# Designing a minibinder against a GYD domain protein

An exposed strand edge asks two things of a binder: hydrogen-bond partners for its backbone and nonpolar cover for the side chains beside it. On this target, a GYD domain superfamily protein, such an edge lay next to a loop and a helical patch rich in charged residues. All structures and binding outcomes described here were computed, not measured.

Target sequence: MPYYVILSTLTDEGRETLKEKPERILEVNKEIEKMGVKIIQQYAVLGPYDFVNIVEAPDNITVMKMSVQLGSRGTVQLMTMPAIEVEELIKNLKQ

Starting binder, 63 residues: QDRFAFPIEDGSAEAFRAVLRRMKRAYLRARRNGEEERFGLDSPNVRREIRWIREILPDEDFQ

Co-folded model of the target and the binder:
Amino acid sequence: MPYYVILSTLTDEGRETLKEKPERILEVNKEIEKMGVKIIQQYAVLGPYDFVNIVEAPDNITVMKMSVQLGSRGTVQLMTMPAIEVEELIKNLKQ
Amino acid sequence: QDRFAFPIEDGSAEAFRAVLRRMKRAYLRARRNGEEERFGLDSPNVRREIRWIREILPDEDFQ
């Protein structure tokens, strides 16, 4: 199953939501998983983004639907990159 | 341990505040050492993040 790296930034509205209800993170995680996107790792980060998620999903369309649904809420903006494990890349280069 | 990547493993308010404390402490340490630019912490988004964290945490959480 393909991997994706998702970089996200909270909007001002998103920051206020998490300030008032931090457990909203887990609620959103459950919603994401219902869409068919499995969260493998999740980090809060300091930098140009606020969160980093490593996920598995069956295809690009599944991830794009999730991104549109989450982005349309006005609380977060997502930047998504398809990803391959380094070991899988190495196997394919040796062919 | 990663200095600026903080795993989110538990969604309780207490666990979230603990993550925020670790983030602020890491930022303040880097600032004291003059390492902000080296670690990319001198950006507008980092300033917004730190301001937001201070609004969430009581003063005693920074001692």

Each round mutated the template, meaning the best binder so far. Mutated residues always belong to the binder, and the partners they touch belong to the target.

Round 1. F6I and G11I changed a strand and a nearby loop. Phe6 had paired its backbone with target Ala44 and rested against Leu46, while Gly11 grazed Pro22, Glu23 and Leu26. The modelled interaction became much weaker, with no reliable binding arrangement. Either branched side chain might have disturbed the local backbone.

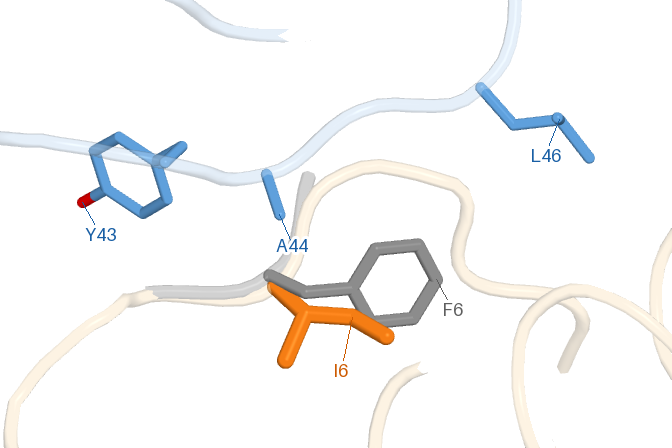
F6I is shown near target Tyr43, Ala44 and Leu46, with the old side chain gray, the new one orange and target residues blue. In every panel, a dashed line is a polar contact in that particular model; some don't hold up in repeat predictions, and the text doesn't count them.

Round 2. F6W enlarged the same strand residue, alongside R48E and E49W in the third helix. Arg48 had sat near the like charge of target Arg15. Glu49 had touched Leu46 and Asp50 and hydrogen-bonded to the Gly47 backbone. Predicted binding weakened, and the binder's placement became uncertain. Tryptophan may have fitted poorly against the target loop.

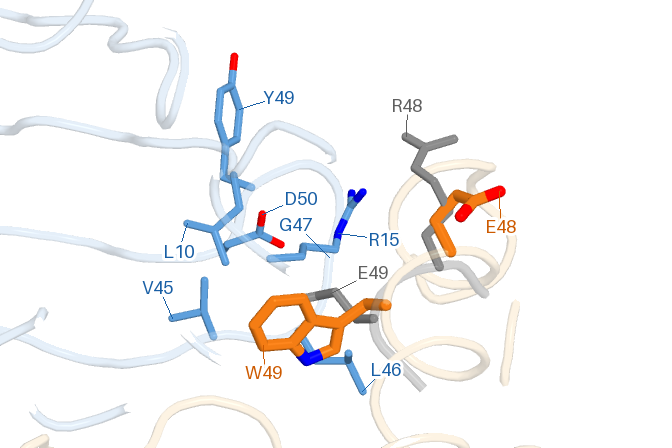
E49W and R48E are shown with target Arg15, Leu46, Gly47 and Asp50.

Round 3. M23F, E49Q and W52F came together. Met23, in the first helix, had covered target Ala44 and Leu46, Glu49 lay near the similarly charged Asp50, and Trp52 contacted Leu10, Arg15 and Leu18. The modelled interaction grew stronger, and this design became the template. Phe23 additionally reached Val45, and Phe52 lay against Arg15 and Lys19. Gln49 hydrogen-bonded to Asp50 and the backbone of Val45, Gly47 and Tyr49, while binder Gly11 gained a backbone bond to Glu23. Exchanging repulsion for hydrogen bonds plausibly helped, although no mutation was tested alone.

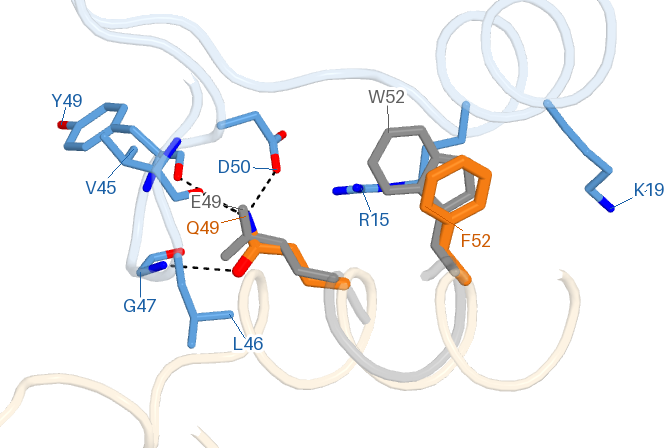
E49Q and W52F are shown with target Arg15, Lys19, Val45, Gly47, Tyr49 and Asp50.

Round 4. F4L, I8K and L41P altered loop residues. Phe4 and Leu41 had touched target Leu46, and Ile8 nestled among Ile25, Gln42, Tyr43, Ala44 and Phe51. The result was a far weaker predicted interaction, without a dependable pose. Placing lysine's charge in a largely nonpolar pocket was one likely cost.

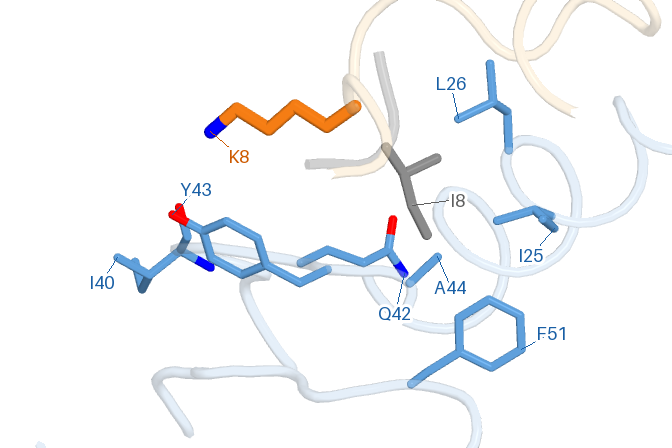
I8K is overlaid on the template's pose beside target Ile25, Tyr43, Ala44 and Phe51.

Round 5. G11I returned with A26S and F52I. Gly11 had bonded to the target Glu23 backbone, Ala26 in the first helix skimmed Leu46, and Phe52 met Arg15 and Lys19. Modelled binding weakened sharply. Ile11 touched Pro22, Glu23, Ile25 and Leu26 but lost the backbone bond, Ser26 made no lasting contact, and Ile52 kept only Arg15. The added packing apparently could not repay these losses.

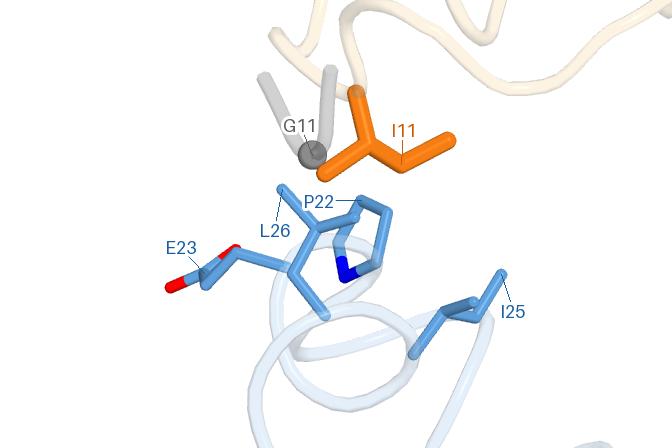
G11I is shown with target Pro22, Glu23, Ile25 and Leu26.

Round 6. N45L and V46M changed neighbours in the third helix. Asn45 had touched target Pro48 and hydrogen-bonded to Arg15, Asp50 and the Gly47 backbone, while Val46 sat against Gly47. The predicted interaction became much weaker, and no clear pose emerged. Leucine's side chain cannot form those bonds, which may have contributed.

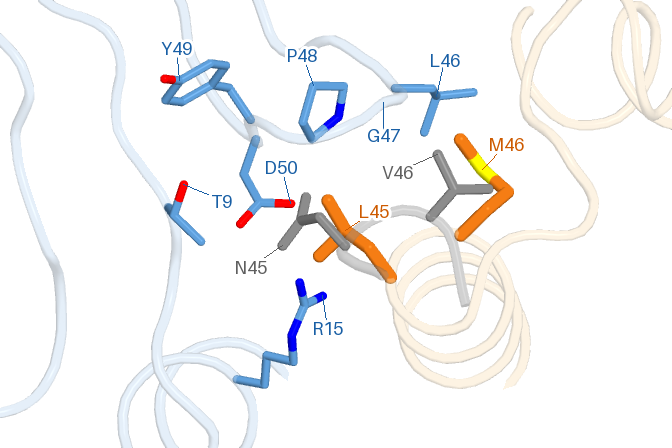
N45L and V46M are shown with target Arg15, Gly47, Pro48 and Asp50.

Round 7. S12A, N45W and E55H were combined. Loop residue Ser12 had brushed target Pro22, Asn45 held the Gly47 loop, and Glu55 formed a salt bridge with Lys19 while lying near Glu16. Computed binding was far weaker, leaving the new contacts uncertain. Bulk at position 45 and loss of the salt bridge were both possible causes.

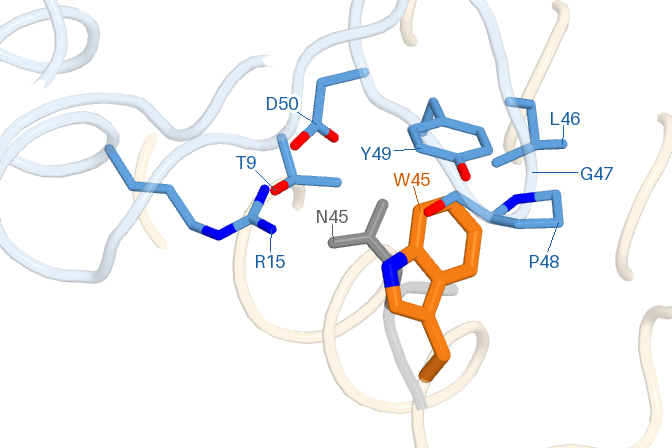
N45W is overlaid on the template's pose near target Arg15, Gly47, Pro48 and Asp50.

Round 8. A13S accompanied F23M and Q49K. Ala13, in the first helix, had grazed target Pro22, Phe23 covered Ala44 through Leu46, and Gln49 bonded to Val45, Gly47, Tyr49 and Asp50. The modelled interaction weakened greatly. Ser13 still grazed Pro22, and Met23 missed Leu46. Lys49 formed a salt bridge with Asp50 but lost the Gly47 and Tyr49 bonds, suggesting that an opposite charge might not replace a well-placed amide.

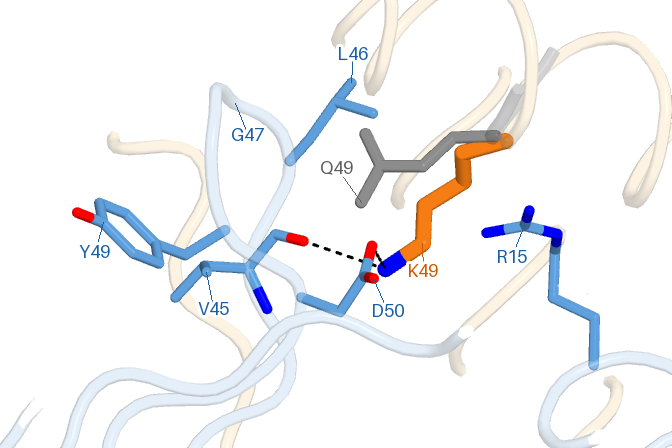
Q49K is shown with target Val45, Gly47, Tyr49 and Asp50.

Round 9. F6Y, N45Y and I56E were tried next. Phe6 had paired with target Ala44, Asn45 bonded to Arg15, Gly47 and Asp50, and Ile56 in the third helix leaned on Lys19. A much weaker interaction was predicted, with no trustworthy pose. The tyrosine ring may have been too large for the site asparagine had occupied.

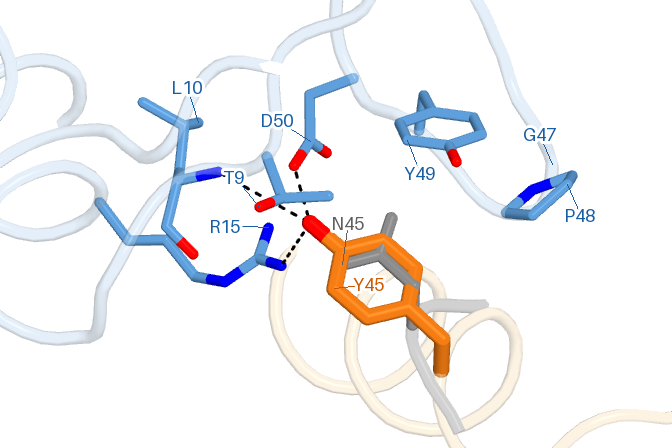
N45Y is shown with target Arg15, Gly47, Pro48 and Asp50.

Round 10. S12M, S43L and Q49I made polar positions nonpolar. Ser12 had lightly touched target Pro22, loop residue Ser43 met Pro48, and Gln49 bonded along the target loop. Predicted binding became far weaker, and the pose was unresolved. Removing the glutamine amide was a plausible cause, though the other mutations could have contributed.

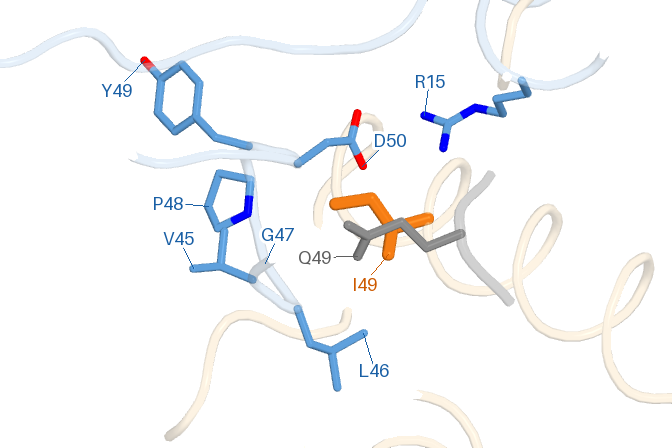
Q49I is overlaid on the template's pose near target Val45, Gly47, Tyr49 and Asp50.

Round 11. F4H, I8V and D10V changed the loops flanking the binder's strand. Phe4 had paired with and covered target Leu46, Ile8 filled the pocket by Ile25 and Phe51, and Asp10 skimmed Leu26. The modelled interaction was much weaker, with no reliable placement. Reduced nonpolar coverage on both sides of the strand might have loosened it.

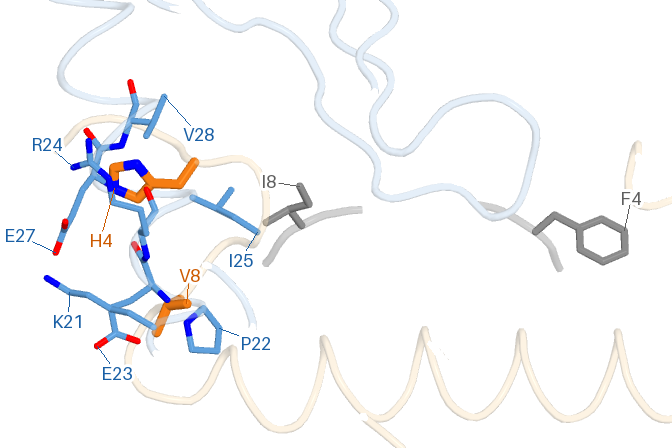
I8V and F4H are overlaid on the template's pose, with target Pro22, Glu23, Ile25 and Val28 drawn.

Round 12. F16M, N45M and E55W all fell in helices. Phe16 had rested on target Leu18 and Pro22, Asn45 supplied hydrogen bonds around Gly47, and Glu55 paired with Lys19. Computed binding weakened markedly, and the new contacts could not be assigned. Loss of the polar partners for Asp50 and Lys19 offered one explanation.

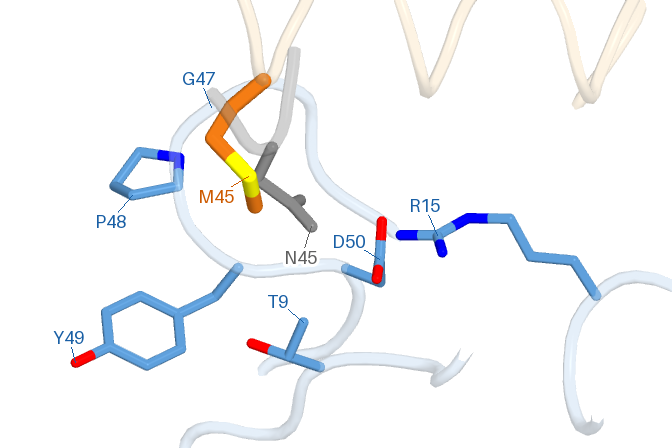
N45M is shown with target Arg15, Gly47, Pro48 and Asp50.

Round 13. V19I added a carbon in the first helix, and I56V removed one in the third. Val19 had just reached target Ala44, and Ile56 touched Lys19. The modelled interaction strengthened, so both mutations entered the template. Each new residue kept the old contact, while binder Phe52 gained contact with Leu18. A subtle repacking was possible, but the contacts did not clearly explain the gain.

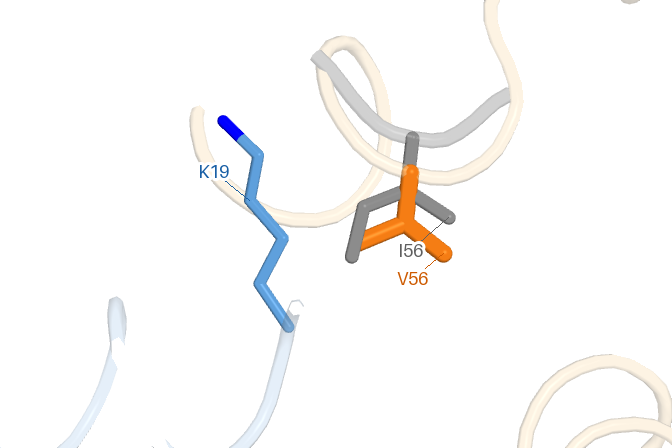
I56V is shown beside target Lys19.

Round 14. F4E and I8N introduced polar groups, while N45I removed one. Phe4 had covered target Leu46, Ile8 occupied the pocket by Phe51, and Asn45 bonded to Gly47 and Asp50. The predicted interaction grew far weaker, and no convincing pose remained. Each mutation reversed the character of its position, so any could have been responsible.

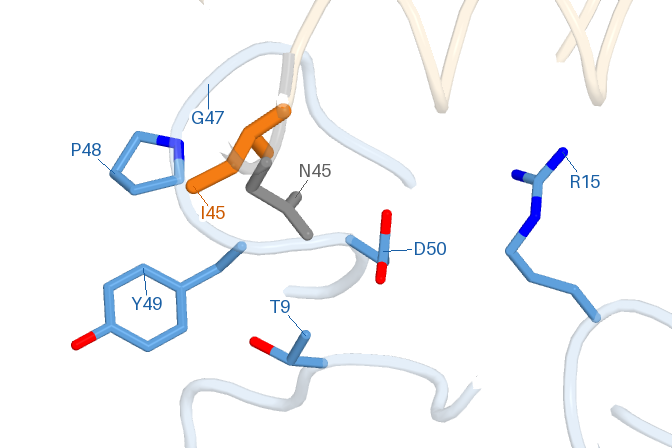
N45I is shown with target Gly47, Pro48 and Asp50.

Round 15. A13W, F16Y and F23R remodelled the first helix. Ala13 had brushed target Pro22, Phe16 contacted Leu18 and Pro22, and Phe23 lay across Ala44, Val45 and Leu46. Modelled binding became much weaker, with an uncertain pose. Arginine probably suited that nonpolar stretch poorly, although crowding near Pro22 was also possible.

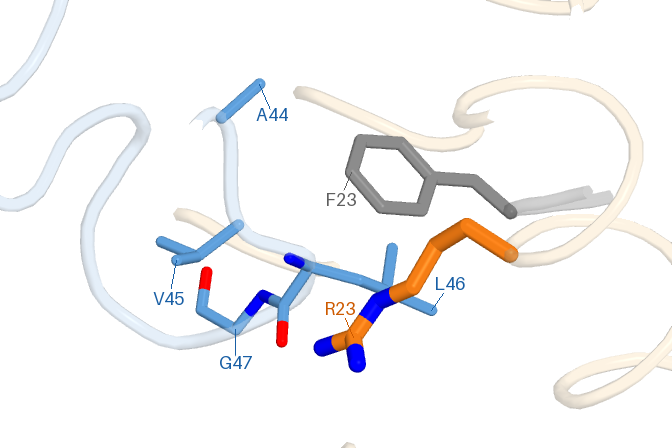
F23R is overlaid on the template's pose beside target Ala44, Val45 and Leu46.

Round 16. F6L, K24M and S43V were introduced together. Phe6 had paired its backbone with target Ala44, Lys24 in the first helix had no persistent target contact, and Ser43 touched Pro48. The modelled interaction became stronger, and all three were kept. Leu6 preserved the pairing, Met24 stayed off the interface, Val43 met Pro48, and binder Phe16 regained a starting contact with Ile25. Valine may have suited the proline ring better, but the mutations' effects were not separated.

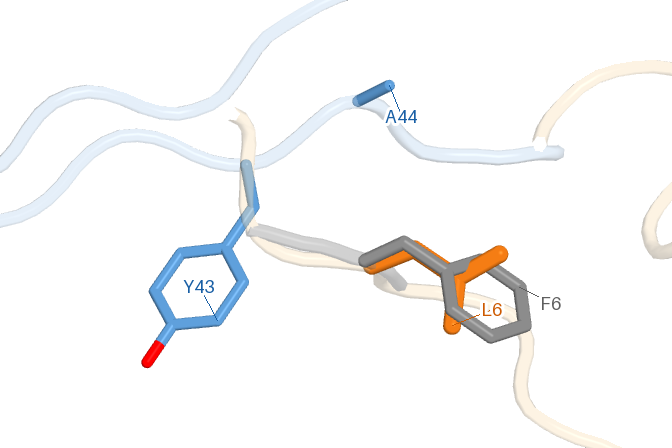
F6L is shown with target Tyr43 and Ala44.

The best design overall carried F6L, V19I, M23F, K24M, S43V, E49Q, W52F and I56V. Its modelled interaction was far stronger than that of the starting binder, and its interface was predicted with confidence.

Final sequence: QDRFALPIEDGSAEAFRAILRRFMRAYLRARRNGEEERFGLDVPNVRRQIRFIREVLPDEDFQ

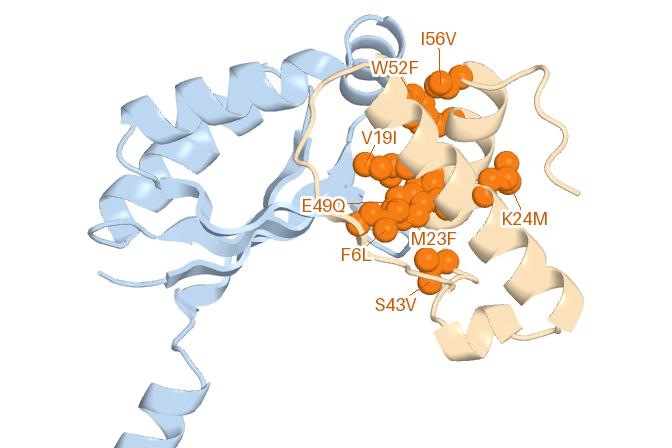
The final complex is shown with the target pale blue, the binder pale orange and side chains that differ from the start as orange spheres.

For this target, the predictions favored backbone pairing from binder positions 4, 6 and 8 to target Leu46, Ala44 and Gln42, surrounded by nonpolar side chains. Binder Ile8 filled the pocket by Ile25 and Phe51, Phe4, Phe23 and Leu41 covered Leu46, and Phe16 and Phe52 lay against the helical patch. Position 6 did not need a ring, and valine served at 43 and 56.

At the target's Gly47 loop and Asp50, the predictions favored neutral amides, supplied by binder Asn45 and Gln49. They argued against nonpolar or aromatic replacements there, a charge at 8, 23 or 49, and isoleucine in place of Gly11. Because mutations always came in groups, these preferences remained inferences: cover the nonpolar surface closely, and give the loop backbone uncharged hydrogen-bond partners.